Reshaping a nanobody against a Staygreen domain protein

How can a binder cover aromatic rings without stranding the charged groups beside them? That is the problem at this site on the Staygreen protein domain-containing protein from Staphylococcaceae, where strands and adjoining loops mix tyrosines with acidic and basic side chains. Every structure and every effect on binding described here is computed rather than measured.

Target sequence: MGLDMYIYLEDKETKEVIEYSYYRKFNALQGYFVKQYELENCGKVQLTYEMINDIYLMLNEIRHNPEKAHLLMPTFPGPFFGSYKYDQIYHAYVHQAAGDFYHAKFLDYEKYNLYFSSDW

Starting nanobody (VHH) sequence: QVQLQESGGGLVQPGGSLRLSCTASESSFGILKMGWYRQISGKERELVARISRSGSYTDYSDSVKGRFTITRDNTKNTVYLQMNSLKRGDTAVYYCNALLLTSEGLKHIWGQGTQVTVSS

Predicted structure:
Amino acid sequence: MGLDMYIYLEDKETKEVIEYSYYRKFNALQGYFVKQYELENCGKVQLTYEMINDIYLMLNEIRHNPEKAHLLMPTFPGPFFGSYKYDQIYHAYVHQAAGDFYHAKFLDYEKYNLYFSSDW
Amino acid sequence: QVQLQESGGGLVQPGGSLRLSCTASESSFGILKMGWYRQISGKERELVARISRSGSYTDYSDSVKGRFTITRDNTKNTVYLQMNSLKRGDTAVYYCNALLLTSEGLKHIWGQGTQVTVSS
């Protein structure tokens, strides 16, 4: 059991799902989506370019200023949500997610929808 | 409508092996992950193993690590659970699960279950 998090593309025409990114127990990012977009268990949030850019800038700020992590993207408690420390695992996920959200700015949004979902 | 069909359960002696199969009735279109859960009599249903759509991520409960292996064949929309070194404590109903992307979010769909009994 535990927090699973998915970023995926949906082809607008065929409805094919393409896995874009996956995180396990990156509870701080889950908390961001709960607080900013009211994401519920098994819900989904469609990502707009503006949202992607905002999230990238937040993650990039943490990447360059790790002491700001607790202010910009605090850890978020939940059942089996993992560690609530701002440790090397937290920052490894920040690095991964910063890259993922940067590249997401350049996806073909005429062809695809991009979504964030999670379940626990 | 996606439906899951399990097979491969049965009676086996301690130390024996079984292979469970689960086939989705339609293409894996919209399925983000598949896996196996089990319900030991008198206990809550628990994760056994799961595998992402691409097969790049697998997860196992601690009780089965090193003994069970999950794999998938996307051409057949099928996941397999190879169960080796079976113990009496593995006796349970094993349920296939798929996490399906729907218009309203993520939905877990379940098979009917297959009985695995480990007894001498």

Numbering is sequential along each chain and follows no antibody scheme. All mutations are in the binder, whose binding loops are CDR1, CDR2 and CDR3. Each candidate is built on and compared with the current lead, the best design so far. At first this is the starting nanobody, which has no reliable placement on the target.

What does L99T+L101E, in CDR3, do for the starting design?

Prediction: Predicted affinity is lower. Two leucines become a polar and an acidic residue, but neither design docks convincingly, so no contacts can explain the difference.

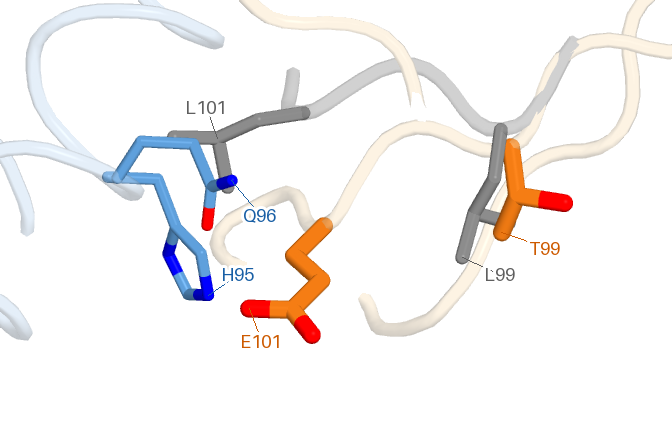
L99T+L101E near target His95 and Gln96, with the old binder laid onto the new pose, old side chains gray, new ones orange and target residues blue. Dashes in these pictures mark polar contacts in a single prediction; some don't hold up in repeat predictions, and the text doesn't count them.

How does L32P+L101Y, spanning CDR1 and CDR3, fare?

Prediction: The modelled interface improves greatly, and this candidate becomes the current lead. A defined pose appears, with binder Pro32 resting on target Tyr6. Binder Tyr101 lies against target Tyr6, Tyr8, Val17 and Glu19 and hydrogen bonds to Glu19. A ring tipped with a hydroxyl plausibly suits this acid-edged hydrophobic patch, although the credit cannot be divided between the mutations.

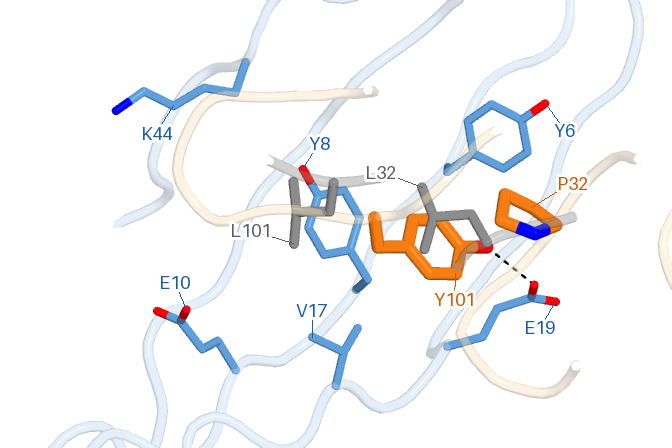
L32P+L101Y with target Tyr6, Tyr8, Val17 and Glu19.

What follows from R53K+Y101S+S103H+G105N?

Prediction: Predicted binding is sharply reduced. In the current lead, CDR2 Arg53 forms a salt bridge with target Glu19, Tyr101 covers the hydrophobic patch, and the backbones of CDR3 Ser103 and Gly105 hydrogen bond to target Lys44 and Tyr8, respectively. With all of them changed, no dependable pose remains, and no single mutation can be blamed.

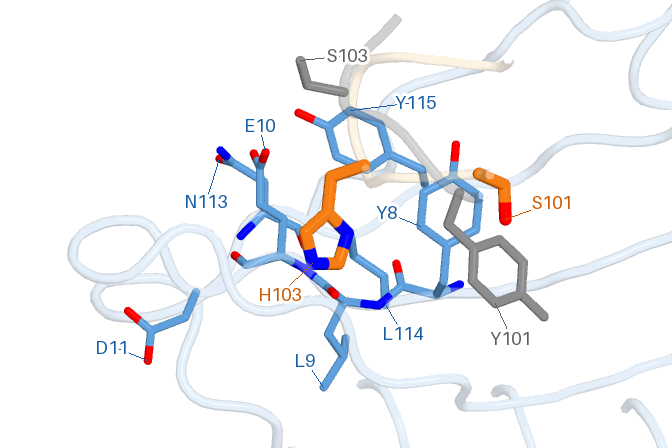
Y101S+S103H laid onto the earlier design's pose, near target Tyr8, Glu10 and Tyr115.

How does F29L+I31L+R50A+S52N, in CDR1 and CDR2, compare?

Prediction: It is superior by the score and is carried forward as the current lead. Binder Asn52 settles against target Tyr22, which serine only grazed. Binder position 29 stays marginal, position 31 still has no lasting contact, and Ala50 gives up arginine's faint touch on target Met1 and Gly2.

Elsewhere, binder Ser28 gains a backbone hydrogen bond with target Val17, and binder Leu99 shifts from target Asp119 to Tyr6. These gains may outweigh the loss of binder Arg53's salt bridge and of binder Asp59's contact with target Met1.

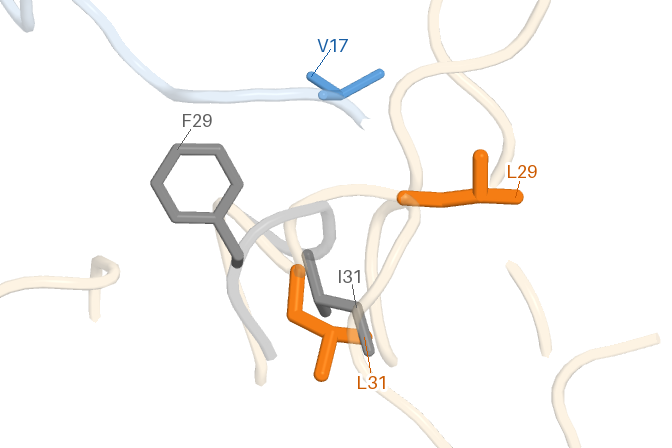
F29L+I31L near target Val17, with the old binder laid onto the new pose.

What happens with K33Y+L99Q?

Prediction: Predicted affinity is far lower. CDR1 Lys33 had formed salt bridges with target Asp4 and Asp119, while binder Leu99 leaned on target Tyr6. The candidate cannot be placed reliably, perhaps because it loses a complementary charge and a hydrophobic contact together.

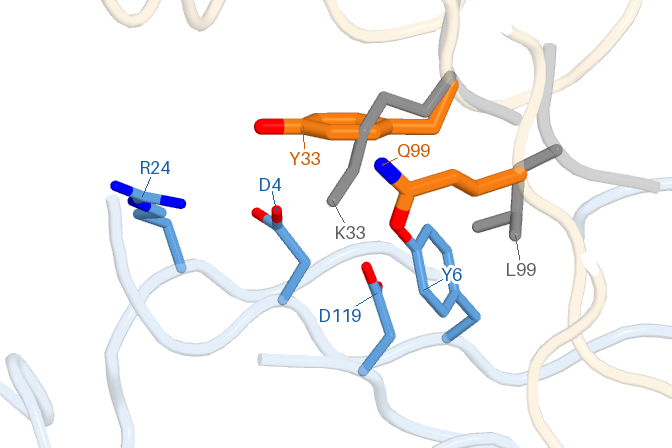
K33Y+L99Q laid onto the earlier design's pose, with target Asp4, Tyr6, Arg24 and Asp119.

What is the effect of N52L+Y101N?

Prediction: The modelled interface deteriorates severely. Binder Asn52 had met target Tyr22, and binder Tyr101 had spanned target Tyr6, Tyr8 and Val17, but now no clear binding mode emerges. Asparagine is probably too small and polar to replace the ring, though the CDR2 mutation may contribute.

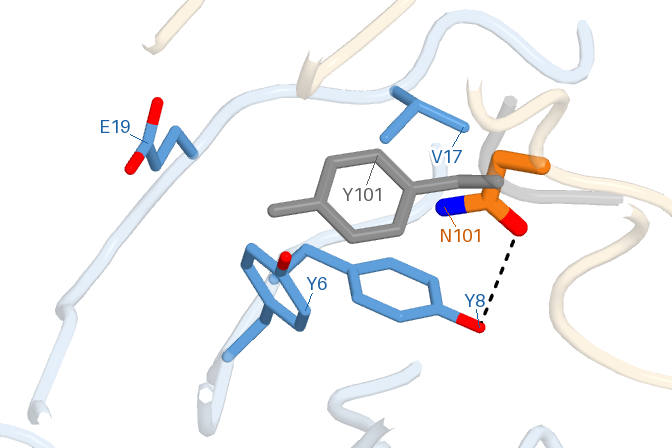
Y101N with target Tyr6, Tyr8, Val17 and Glu19.

How does L106I, in CDR3, perform?

Prediction: It is far inferior by the score. Like leucine, isoleucine touches target Tyr6, Cys42, Ser117, Ser118 and Asp119 and keeps a backbone hydrogen bond with Cys42. Binder Ser28 loses its bond to target Val17, while binder Arg53 and His108 gain polar links to target Glu19 and Asp119. The contacts do not explain so large a drop.

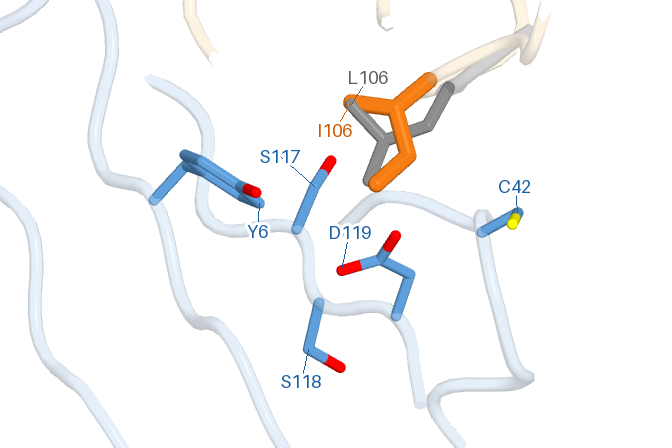
L106I with target Tyr6, Cys42, Ser117, Ser118 and Asp119.

Where does R53S+Y57F+Y101F+G105D leave the design?

Prediction: Predicted binding is greatly reduced. Both phenylalanines keep the ring packing, but position 57 loses its hydrogen bond to target Arg24 and position 101 its bond to target Glu19. Binder Ser53 now bonds to Glu19, and Asp105 only skims the target's Cys42 to Lys44 loop. The missing hydroxyls may matter, as may the lost link between binder Ser28 and target Val17, but no cause is isolated.

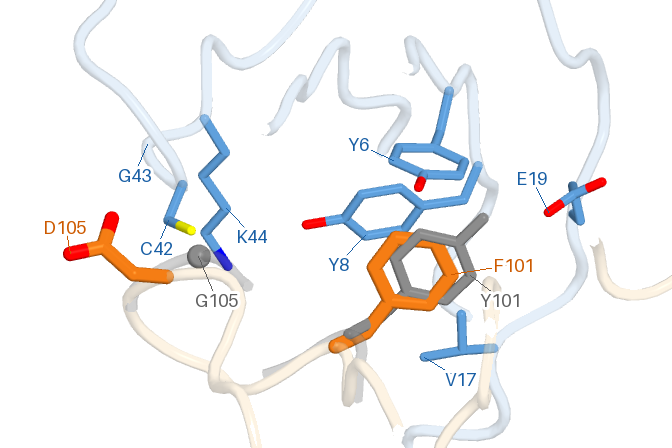
Y101F+G105D with target Tyr6, Tyr8, Glu19, Cys42 and Lys44.

What does Y101R do by itself?

Prediction: Predicted affinity is much lower. Arginine still reaches target Tyr8 and Val17, but loses the contact with Tyr6 and the hydrogen bond to Glu19, and forms no salt bridge in return. This suggests that a positive charge cannot stand in for tyrosine's fit, even beside an acid.

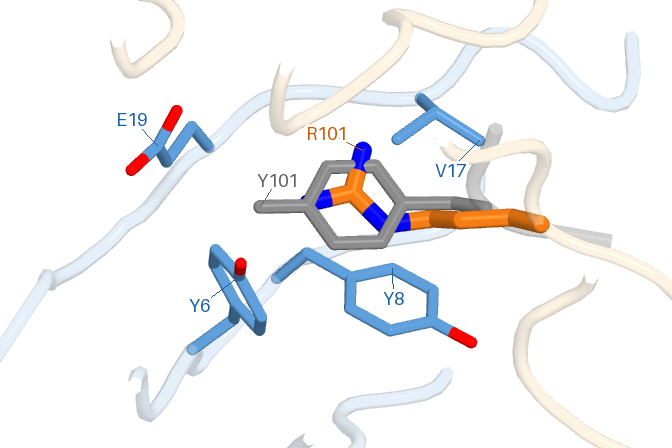
Y101R with target Tyr6, Tyr8, Val17 and Glu19.

How does the CDR3 pair Y101L+H108Y compare?

Prediction: This candidate is inferior by the score. Binder Leu101 covers the hydrophobic patch but cannot hydrogen bond to target Glu19. Binder Tyr108 contacts and bonds to target Asp119, which histidine hardly reached, and binder Arg53 regains its salt bridge. The gains apparently fail to offset the loss of Tyr101 and of Ser28's backbone bond.

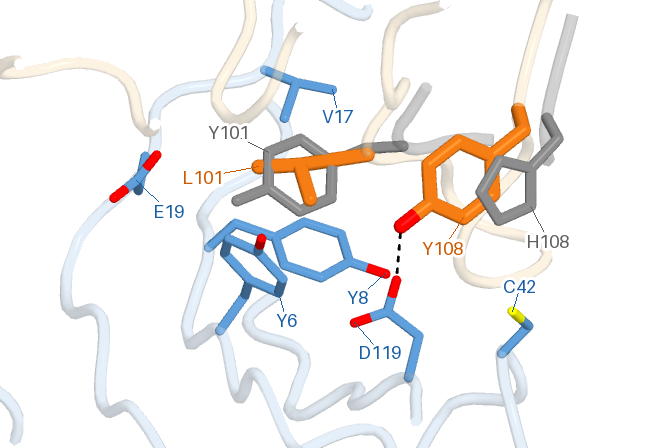
Y101L+H108Y with target Tyr6, Tyr8, Glu19 and Asp119.

What comes of L99F+E104T, also in CDR3?

Prediction: The modelled interface deteriorates markedly. Binder Phe99 lies against target Asp119, whereas leucine met Tyr6, and binder Leu106 loses touch with target Ser118. Position 104 stays peripheral. The bulkier ring may disturb the loop's seating, but it is not tested alone.

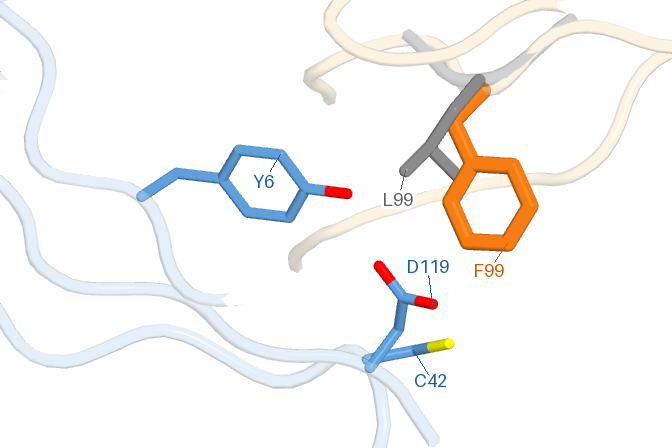
L99F with target Tyr6, Cys42 and Asp119.

What does Y57V, in CDR2, change?

Prediction: Predicted affinity is higher, making this the current lead. Tyrosine had contacted and hydrogen bonded to target Arg24. Valine gives up the bond but nestles against both Arg24 and Tyr22. Binder Asp59 also gains contact with target Met1, while approaching the like charge of target Asp4. The compact side chain may let CDR2 sit closer.

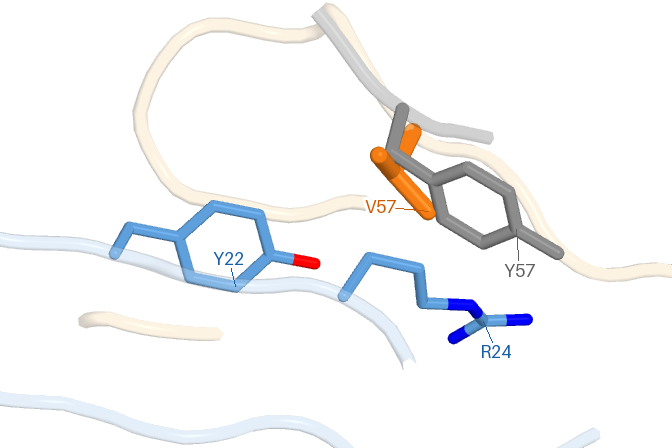
Y57V with target Tyr22 and Arg24.

How does Y101A+L106I fare?

Prediction: Predicted binding is strongly reduced. Both original side chains had pressed on target Tyr6 and its surroundings, and without them the pose becomes uncertain. Alanine cannot cover what the ring did, but L106I is already costly alone, so both may contribute.

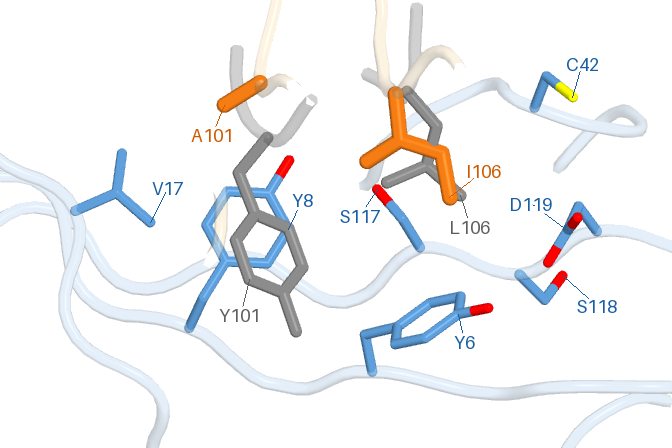
Y101A+L106I with target Tyr6, Tyr8, Val17, Cys42 and Asp119.

What is the result of D59N, in CDR2?

Prediction: The modelled interface deteriorates. Asparagine keeps the hydrogen bond to the backbone of target Met1 and removes the like charge near Asp4, but loses the packing on Met1 and a salt bridge with target Arg24. The aspartate's attractions seem to outweigh its repulsion.

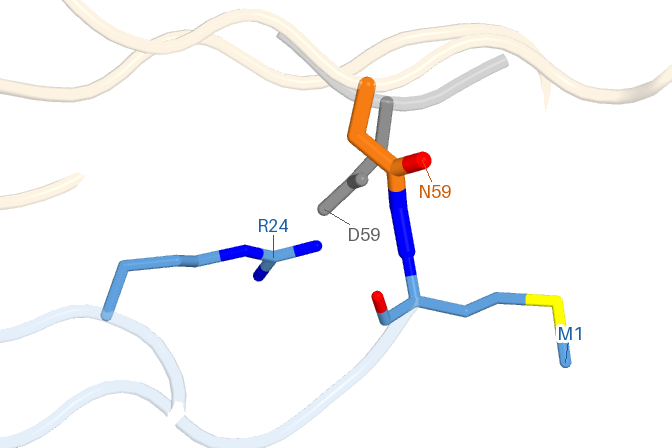
D59N with target Met1 and Arg24.

What happens with L106Y?

Prediction: Predicted affinity is far lower. Leucine had fitted among target Tyr6, Cys42 and Ser117 to Asp119, whereas the tyrosine candidate finds no trustworthy placement. Taken with the isoleucine result, this suggests a niche sensitive to both size and branching.

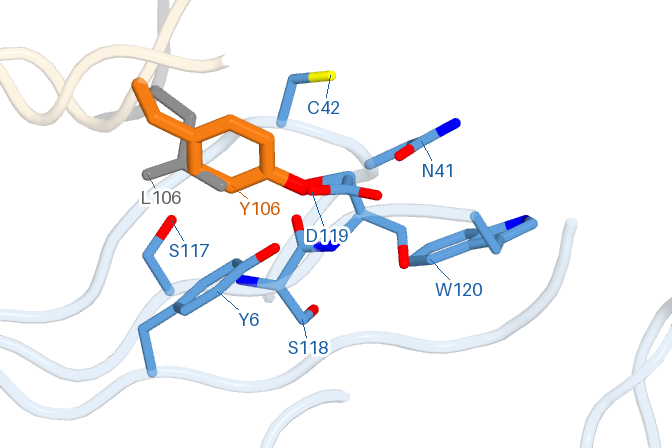
L106Y with target Tyr6, Cys42, Ser117, Asp119 and Trp120.

How does R53Y+Y101R+T102Q+L106A perform?

Prediction: It is greatly inferior by the score. The mutations replace binder Tyr101 and Leu106, along with Arg53, which lay against target Glu19, and Thr102, whose backbone bonded to target Tyr8. No credible pose survives. Y101R is damaging alone, and the share of the others is unknown.

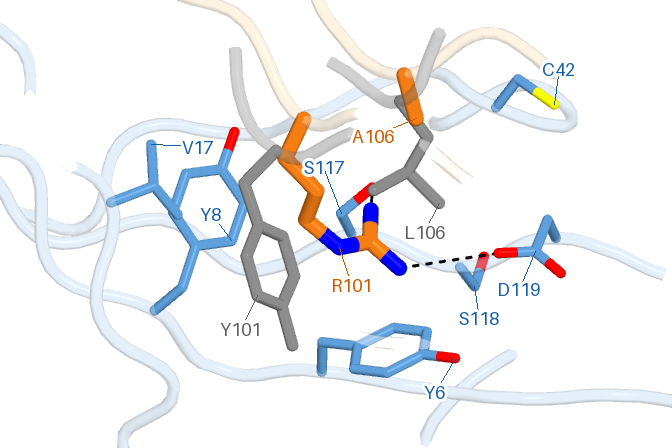
Y101R+L106A with target Tyr6, Tyr8, Val17, Cys42 and Asp119.

What does G105A, in CDR3, do?

Prediction: Predicted binding is reduced. Both residues only brush the target, but neighbouring contacts shift. The backbone bond of binder Thr102 moves from target Tyr8 to Lys44, while binder Tyr101 and Leu106 lose packing on target Glu19 and Asp119, respectively. Glycine may permit a loop shape that even a methyl group disturbs.

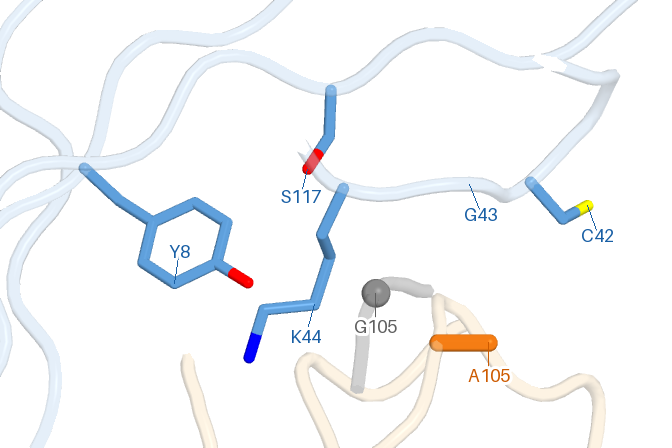
G105A with target Tyr8, Cys42, Gly43, Lys44 and Ser117.

The best design overall carries F29L+I31L+L32P+R50A+S52N+Y57V+L101Y. Its predicted affinity is far higher than that of the starting nanobody, and its interface is modelled with confidence.

Final sequence: QVQLQESGGGLVQPGGSLRLSCTASESSLGLPKMGWYRQISGKERELVAAINRSGSVTDYSDSVKGRFTITRDNTKNTVYLQMNSLKRGDTAVYYCNALLYTSEGLKHIWGQGTQVTVSS

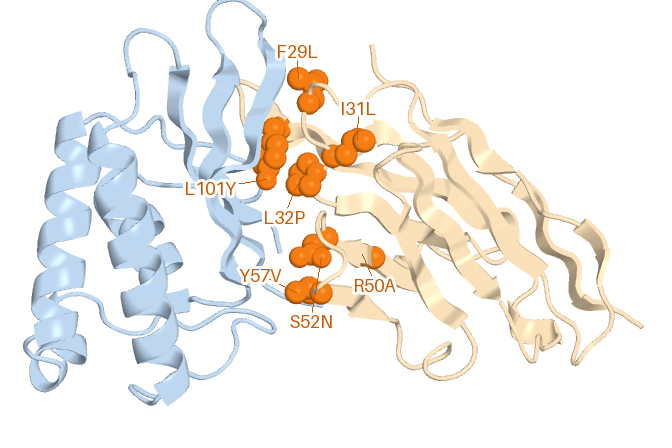
The whole final complex, with the target pale blue, the binder pale orange and side chains that differ from the start as orange spheres.

The predictions favor a binder that surrounds target Tyr6 with well-fitted hydrophobic side chains, here Pro32, Leu99, Tyr101 and Leu106. Single mutations give the strongest support to tyrosine at 101, which covers the patch while bonding to target Glu19, and to leucine at 106. They also favor glycine at 105, a compact valine at 57 against target Tyr22 and Arg24, and aspartate at 59 to pair with Arg24.

Around this core, the favored model has a positive Lys33 facing target Asp4 and Asp119, Asn52 against target Tyr22, and a negative Glu104 paired with target Lys44, although none is tested alone. Backbone hydrogen bonds from binder Ser28, Thr102, Ser103 and Leu106 hold the loops against the target.

The predictions argue against replacing Tyr101, changing the size or branching of Leu106, adding a side chain at 105 or neutralizing Asp59, and more tentatively against altering Lys33 or Leu99. Extra contacts at the rim are not expected to make up for a disturbed core.